The starting design was a 113-residue nanobody against an anti-sigma factor antagonist from Dactylosporangium. Nothing was measured at the bench: all structures and effects on binding were computed. Residues are numbered sequentially along each chain, not by an antibody scheme.

Target: MNSDRRSGSGLTITAAAGPGGVVLVASGALDYHSSEHFAAAVNEAFADGAAELVAELSALSYCDSSGVAALVRAHKQAMREGRRFVVRNPDTTLSRVLALTGLDSVLTIEH

Starting design: DVQLQASGGGSVQAGGSLRLSCVASQNTYGFLFPGWYRQVPGSQRERVALILGDFAFYAGSVEGRFTISRDNAKNSIYLQMNNLKPEDSAVYYCRALFGGEYWGQGTQVTVSS

In silico complex, binder last:
Amino acid sequence: MNSDRRSGSGLTITAAAGPGGVVLVASGALDYHSSEHFAAAVNEAFADGAAELVAELSALSYCDSSGVAALVRAHKQAMREGRRFVVRNPDTTLSRVLALTGLDSVLTIEH
Amino acid sequence: DVQLQASGGGSVQAGGSLRLSCVASQNTYGFLFPGWYRQVPGSQRERVALILGDFAFYAGSVEGRFTISRDNAKNSIYLQMNNLKPEDSAVYYCRALFGGEYWGQGTQVTVSS
């Protein structure tokens, strides 16, 4: 699982193969300091030809408004490129924020 | 308790511009996801724009024409609306999350063809 780590922030991302493409397993914090790290991983997966990209958040311990923005940017990039972006296993706090903002009708969310 | 006051609505011809303002009774620095919503009678409020950190997200129908911003020094959230269309006519509400959910009173925007 730890074949690709991007460090220098509080975020660790490990890429794995998934049924439709790539699963990015994110652990630690998705915030202002780490959002570019997440965006770079998304860009790399799509540049490598992934038709579907899953952001697995079950190990994510923190996500602020910059983290939410990073998820929305990944979604918009996927839409522009004819790809699919999925947010998987957001915690209770993030799920509530997505519901209150209405972003749960924009993002594809799975459990 | 946070009070939000929305203003800047009015009547304008299609193609015109308006700027909505939402002034908060407290410092806006801690506001999470400040946003503008609109409602036509008989419909649900729909999201128009949100601030997400340093990024703004817009409804597809207004993208490229509307700009949301904040000025924390003035405790204010703005919506610049350009190239207005009759279908933009609605009551516009500002909203912020700050420990709870807070809404401004609406301001009417009416766009004539």
């Amino acid at each position: 699982m730890n074949s690709d780590r991007r460090s220098g922030s509080g975020l660790t991302i490990t890429a794995a193969a998934g049924p439709g493409g790539v699963v990015l397993v994110a652990s630690g914090a998705l915030d202002y300091h780490s959002s570019e790290h997440f965006a770079a991983a998304v860009n790399e997966a799509f540049a490598d030809g992934a038709a579907e990209l899953v952001a697995e958040l079950s190990a994510l311990s923190y996500c602020d408004s910059s983290g939410v923005a990073a998820l929305v940017r990944a979604h918009k990039q996927a839409m522009r490129e004819g790809r699919r972006f999925v947010v998987r296993n957001p915690d209770t706090t993030l799920s509530r924020v997505l519901a209150l903002t209405g972003l749960d009708s924009v993002l594809t969310i799975e459990h | 308790d946070v009070q939000l006051q929305a203003s800047g609505g009015g009547s304008v011809q299609a193609g015109g511009s308006l700027r909505l303002s939402c002034v908060a009774s407290q410092n806006t620095y801690g506001f999470l996801f400040p946003g503008w919503y609109r409602q036509v009678p008989g419909s649900q409020r729909e999201r128009v724009a949100l601030i997400l950190g340093d990024f703004a997200f817009y409804a597809g129908s207004v993208e490229g024409r509307f700009t949301i911003s904040r000025d924390n020094a003035k405790n204010s959230i703005y919506l610049q609306m350009n190239n207005l269309k009759p279908e933009d006519s609605a009551v516009y509400y500002c909203r912020a999350l700050f420990g709870g959910e807070y809404w401004g009173q609406g301001t009417q925007v009416t766009v004539s063809s």

The binder sat on a mostly helical surface. Its F33 in CDR1 and L50, L52, F55 and F57 in CDR2 covered a hydrophobic patch that included target V68, A69, V72, V97 and L103. Binder D54 and E63 formed salt bridges with target R73 and K76, respectively. Binder R47 hydrogen-bonded to the target backbone at T101 and G102, as binder R95 did at L100.

## Trial 1: L52K and G53N

Binder L52 rested against target A69, V72 and L103, while G53 grazed target S65 and S66. The L52K/G53N variant was predicted to bind less tightly than the starting design, which remained the parent. Its placement was uncertain, so no new contacts could be assigned. Burying a lysine charge in a nonpolar patch may have been costly, though G53N could also have contributed.

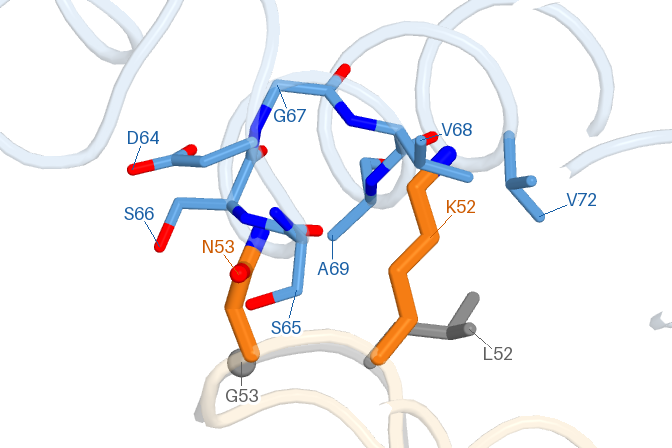
L52K and G53N laid onto the parent's pose near target S65, S66, A69 and V72, with old side chains gray, new ones orange and target residues blue. Each close-up shows one of several predicted models, with close polar atoms joined by dashes; the description keeps to bonds found in a majority of the models.

## Trial 2: L52P and F55D

These substitutions replaced L52 and F55, which both touched target A69 and V72, with F55 also reaching target R73. The computed effect on binding was negative, and the pair was dropped. No reliable pose emerged. Proline may have distorted CDR2, and aspartate gave up the ring's nonpolar surface.

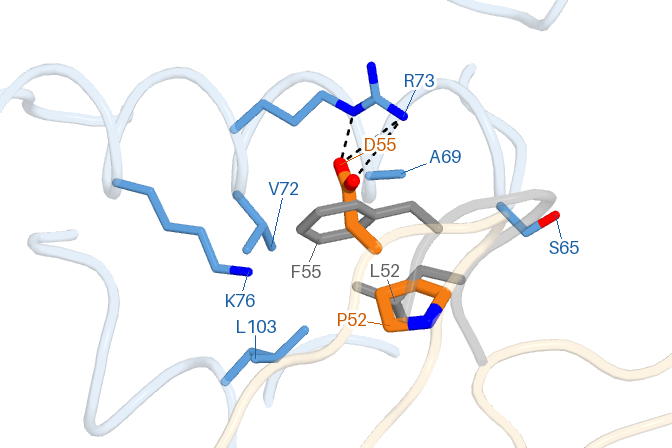
L52P and F55D near target A69, V72, R73 and L103.

## Trial 3: L52F and D54Y

Aromatic rings replaced L52, on the hydrophobic patch, and D54, the partner of target R73. Calculations indicated that the pair disfavored complex formation, so the parent stayed. The variant could not be placed with confidence. Crowding at position 52 and loss of the salt bridge were both plausible causes.

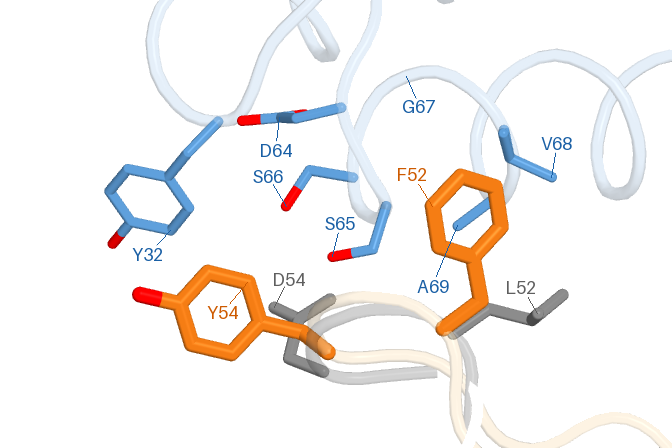
L52F and D54Y laid onto the parent's pose near target Y32, S65, V68 and A69.

## Trial 4: G53T and F57R

Binder G53 only brushed target S65 and S66, whereas F57 lay across target V72, K76, L103 and V106. With G53T and F57R, predicted binding weakened, and neither was kept. The pose was unresolved. Arginine may have been repelled by target R73 and K76, or threonine may have strained the loop.

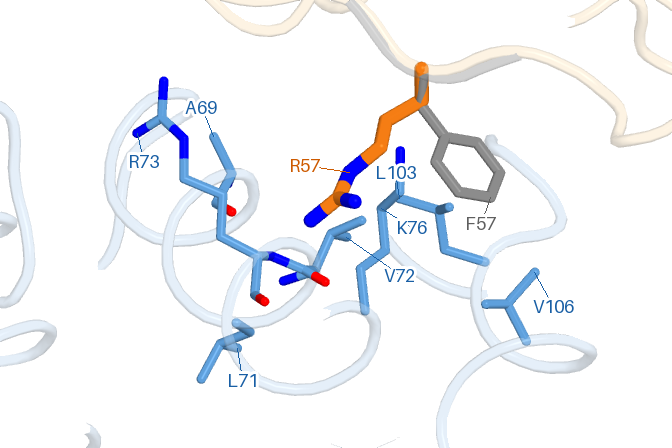
F57R laid onto the parent's pose near target V72, R73, K76, L103 and V106.

## Trial 5: F98N

Binder F98, in CDR3, had no steady contact with the target. The F98N variant was predicted to bind more tightly and became the parent. The asparagine made no lasting contact either, so the contacts did not explain the gain.

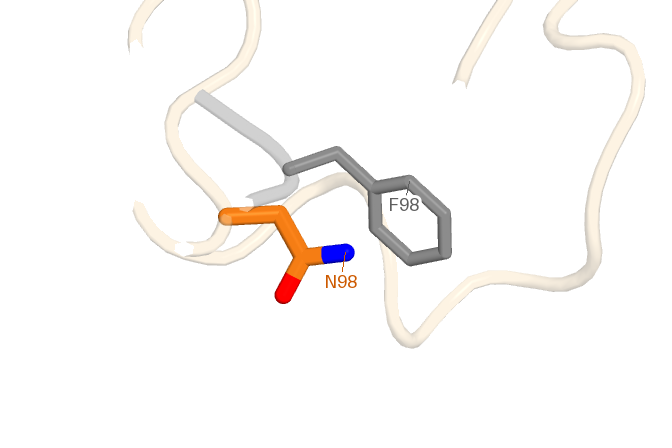
F98N, with no target residue near enough to be drawn.

## Trial 6: F55E

Glutamate replaced the ring that lay against target A69, V72 and R73. Computed against the parent, F55E was negative for binding and was set aside. No dependable pose showed where the glutamate went. In this parent, where binder D54 already paired with target R73, another acid may have offered too little to repay the lost packing.

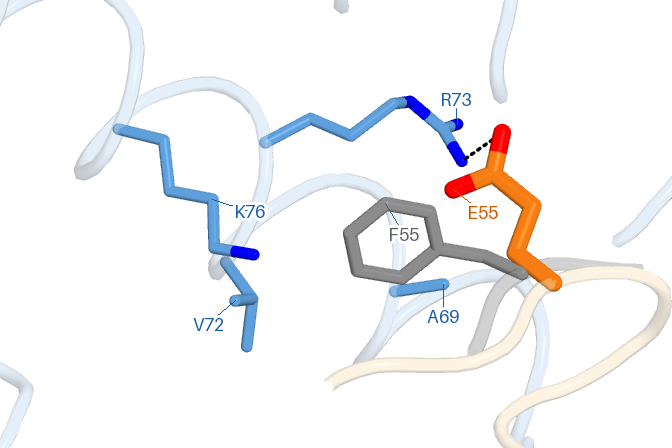
F55E near target A69, V72, R73 and K76.

## Trial 7: A56T

Binder A56 lay between F55 and F57 but did not consistently touch the target itself. Calculations indicated that A56T strongly disfavored complex formation, and it was rejected. The variant had no trustworthy pose, and contacts offered no explanation. A β-branched side chain may have altered the shape of CDR2.

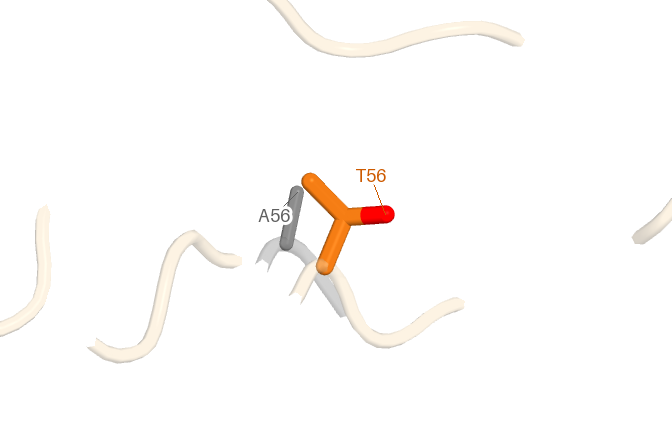
A56T, with no target residue within drawing range.

## Trial 8: F33L and L52Q

Binder F33 touched target S65, V68, V97 and T101, and L52 covered the adjoining part of the patch. Predicted binding fell sharply with F33L and L52Q, leaving the parent in place. New contacts could not be established. A smaller side chain at 33 and a polar one at 52 probably covered the patch less well.

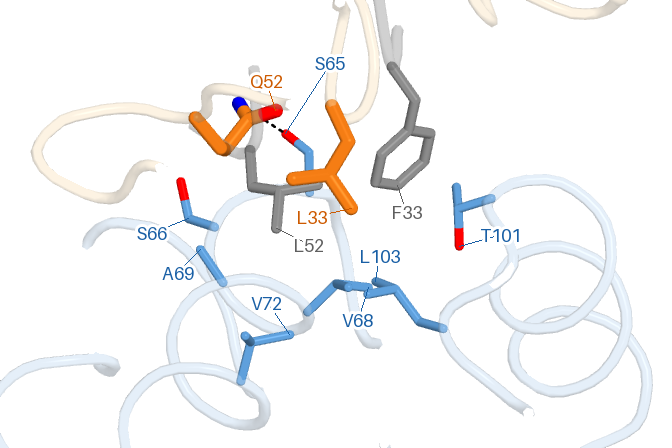
F33L and L52Q near target S65, V68, A69, V72 and T101.

## Trial 9: L52M and D54Y

Methionine replaced the leucine against target A69, V72 and L103, and tyrosine replaced the aspartate paired with target R73. The variant was predicted to bind far less tightly than the parent and was discarded. Its pose was uncertain. Methionine preserved hydrophobicity, which cast suspicion on D54Y, but this trial and trial 3 both changed L52 as well.

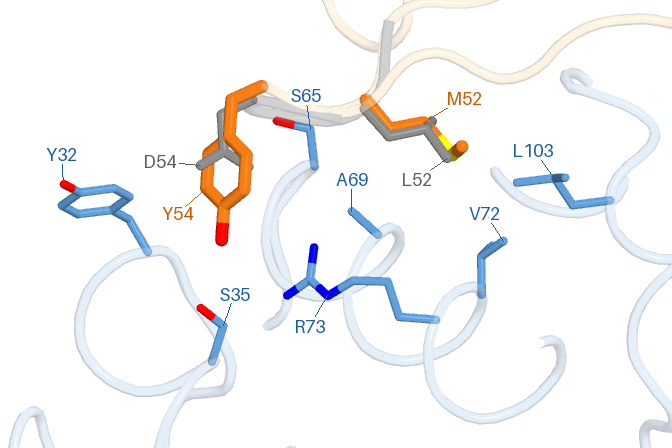
L52M and D54Y near target Y32, A69, V72, R73 and L103.

## Trial 10: L50F and E101M

Binder L50 sat against target T101 and L103, while binder E101 skimmed target L100. The computed outcome of L50F with E101M was strongly negative, and the parent was retained. No convincing pose was found. The ring may have been too bulky for the leucine's site, although its effect could not be separated from that of E101M.

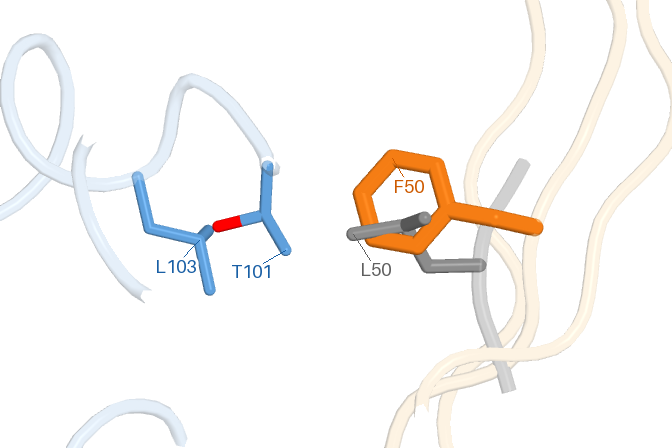
L50F near target T101 and L103.

## Trial 11: L32D and R95E

Binder L32 had no persistent target contact, and R95 hydrogen-bonded to the backbone of target L100. Calculations indicated that L32D with R95E strongly favored complex formation. Both joined F98N in the new parent.

Binder D32 hydrogen-bonded with target S65, involving the backbones as well as the serine side chain, while E95 made no steady contact. Binder R47 gained packing against target T101, and L52 against target S65 and V68. In exchange, R47 lost its bond to target G102, D54 its salt bridge to target R73, and F55 its contact with target A69. The new polar contacts at S65 offered a likely reason for the gain, but neither substitution was tested alone.

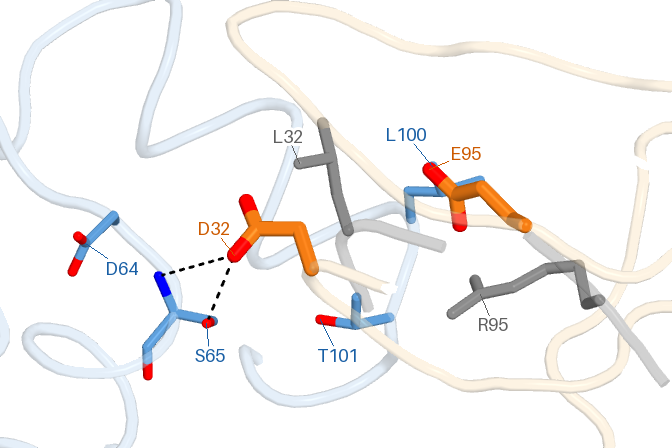
L32D and R95E near target D64, S65, L100 and T101.

## Trial 12: F33L

Binder F33 still spanned target S65, V68, V97 and T101. With F33L alone, predicted binding weakened, so the phenylalanine stayed. Leucine reached only target S65, and the return of the salt bridge between binder D54 and target R73 did not compensate. The site apparently needed the ring's breadth to reach the valines.

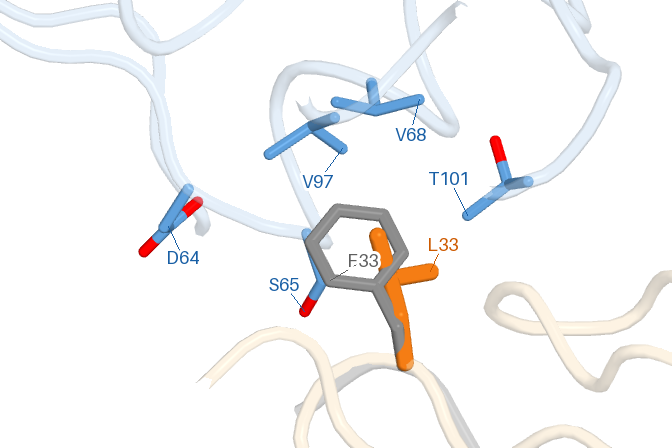
F33L near target S65, V68, V97 and T101.

## Trial 13: L52P

In this parent, binder L52 lay against target S65, V68, A69 and V72. The L52P variant was predicted to bind much less tightly and was dropped. It could not be positioned reliably. Proline has less reach than leucine and lacks a backbone NH, so it probably compromised packing, loop shape or both.

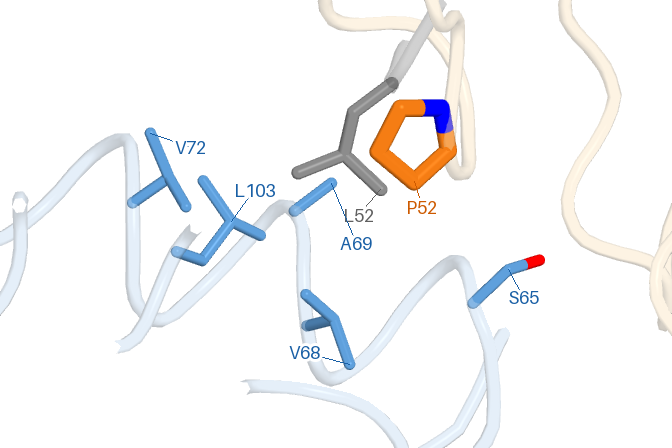
L52P near target S65, V68, A69 and V72.

## Trial 14: F33G and L50F

Binder F33 and L50 both met target T101, with F33 extending to target S65, V68 and V97, and L50 to target L103. Computed against the parent, F33G with L50F was strongly negative for binding and was not kept. No clear pose resulted. Removing the ring at 33 probably left a gap, consistent with trial 12, and extra bulk at 50 may have added to the loss.

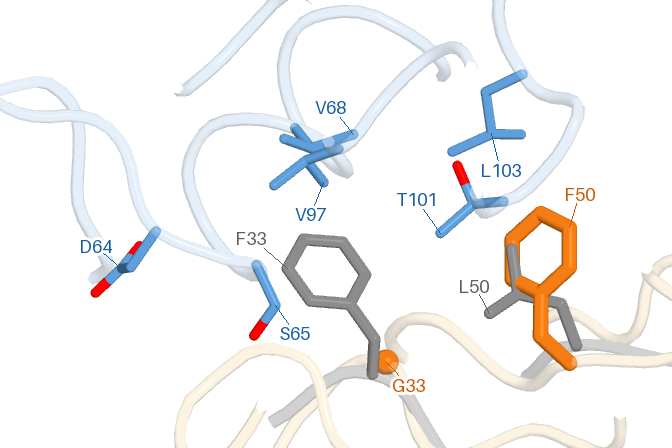
F33G and L50F laid onto the parent's pose near target V68, V97, T101 and L103.

## Trial 15: L52V and E95R

L52V shortened the side chain against target S65, V68, A69 and V72, while E95R restored arginine where glutamate had no stable contact. Calculations indicated that the pair disfavored complex formation, so the parent stood.

Binder V52 touched target V68, A69 and L103, and R95 regained its bond to the backbone of target L100. Binder F57 picked up target V72 and binder L97 picked up target L100, but the D32 backbone lost its bond to target S65. Either substitution may have shifted the binder unfavorably.

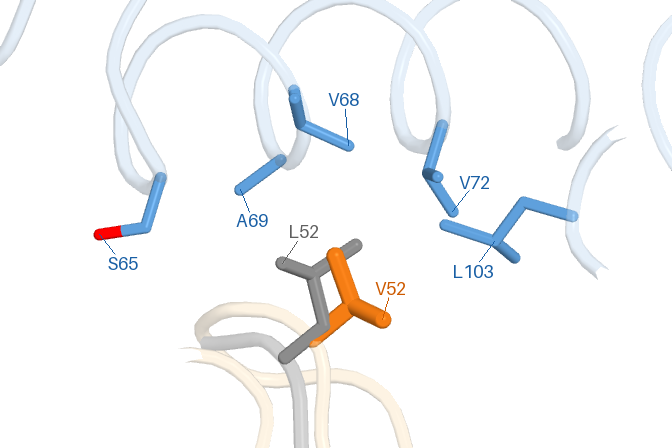
L52V near target S65, V68, A69, V72 and L103.

## Trial 16: F55E and E101G

Binder F55 now rested on target V72, R73 and K76, and binder E101 had no regular contact. Predicted binding improved with F55E and E101G, and both were carried forward.

E55 formed a salt bridge with target R73, while G101 lightly touched target R96 and L100. Binder Y37 gained packing against target T101, F57 against target V72, and the G53 backbone bonded to target S65. Binder D32 lost hydrogen bonds to that serine, and F33 lost contact with target T101.

F55E alone had fared worse in trial 6. Here binder D54 no longer engaged target R73, which may have freed it for E55. Alternatively, E101G may have supplied the gain by letting CDR3 settle differently.

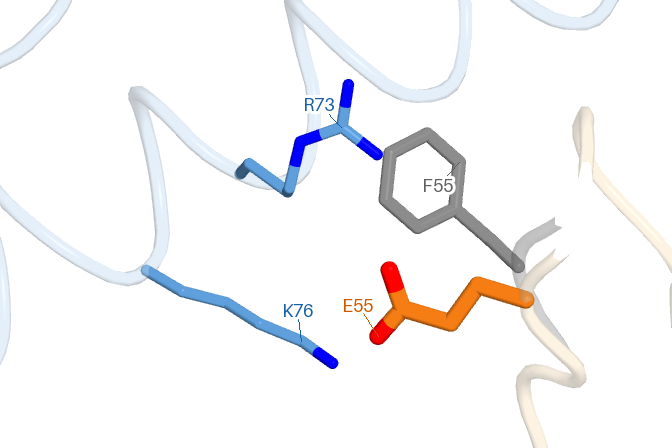
F55E near target R73 and K76, with the old binder laid onto the new pose.

## The resulting design

The best design came from trial 16 and carried L32D, F55E, R95E, F98N and E101G. It was predicted to bind far better than the start, with a confidently modelled interface.

Final design: DVQLQASGGGSVQAGGSLRLSCVASQNTYGFDFPGWYRQVPGSQRERVALILGDEAFYAGSVEGRFTISRDNAKNSIYLQMNNLKPEDSAVYYCEALNGGGYWGQGTQVTVSS

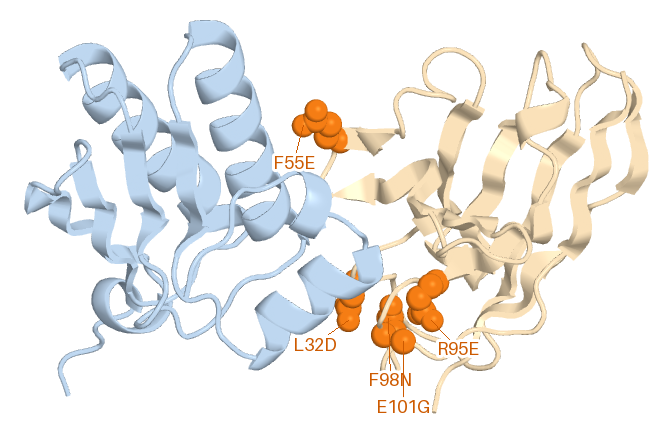
The whole final complex, with the target pale blue, the binder pale orange and side chains that differ from the start as orange spheres.

## What this target wants

The predictions favored a hydrophobic center on the binder: an aromatic ring at 33 over target V68 and V97, leucine at 50 against target T101 and L103, leucine at 52 against target V68 and A69, and phenylalanine at 57 against target V72 and K76. Single substitutions supported F33 and L52, whereas L50 and F57 were changed only alongside other positions. Binder Y37 and L97 extended the packing around target V97, L100 and T101.

Around that center, the favored design used polar contacts: binder E55 to target R73, R47 to the backbone of target T101, and the backbones of binder G53 and G100 to target S65 and R96, respectively. Acids at binder 32 and 95 gave the largest predicted gain as a pair, although the D32 bonds did not last. An acid at 55 was favored only in that background and together with E101G.

The predictions argued against shrinking binder F33, placing proline at 52 or putting threonine at 56. Less directly, they argued against other replacements of L52, phenylalanine at 50, larger residues at 53, tyrosine at 54 and arginine at 57.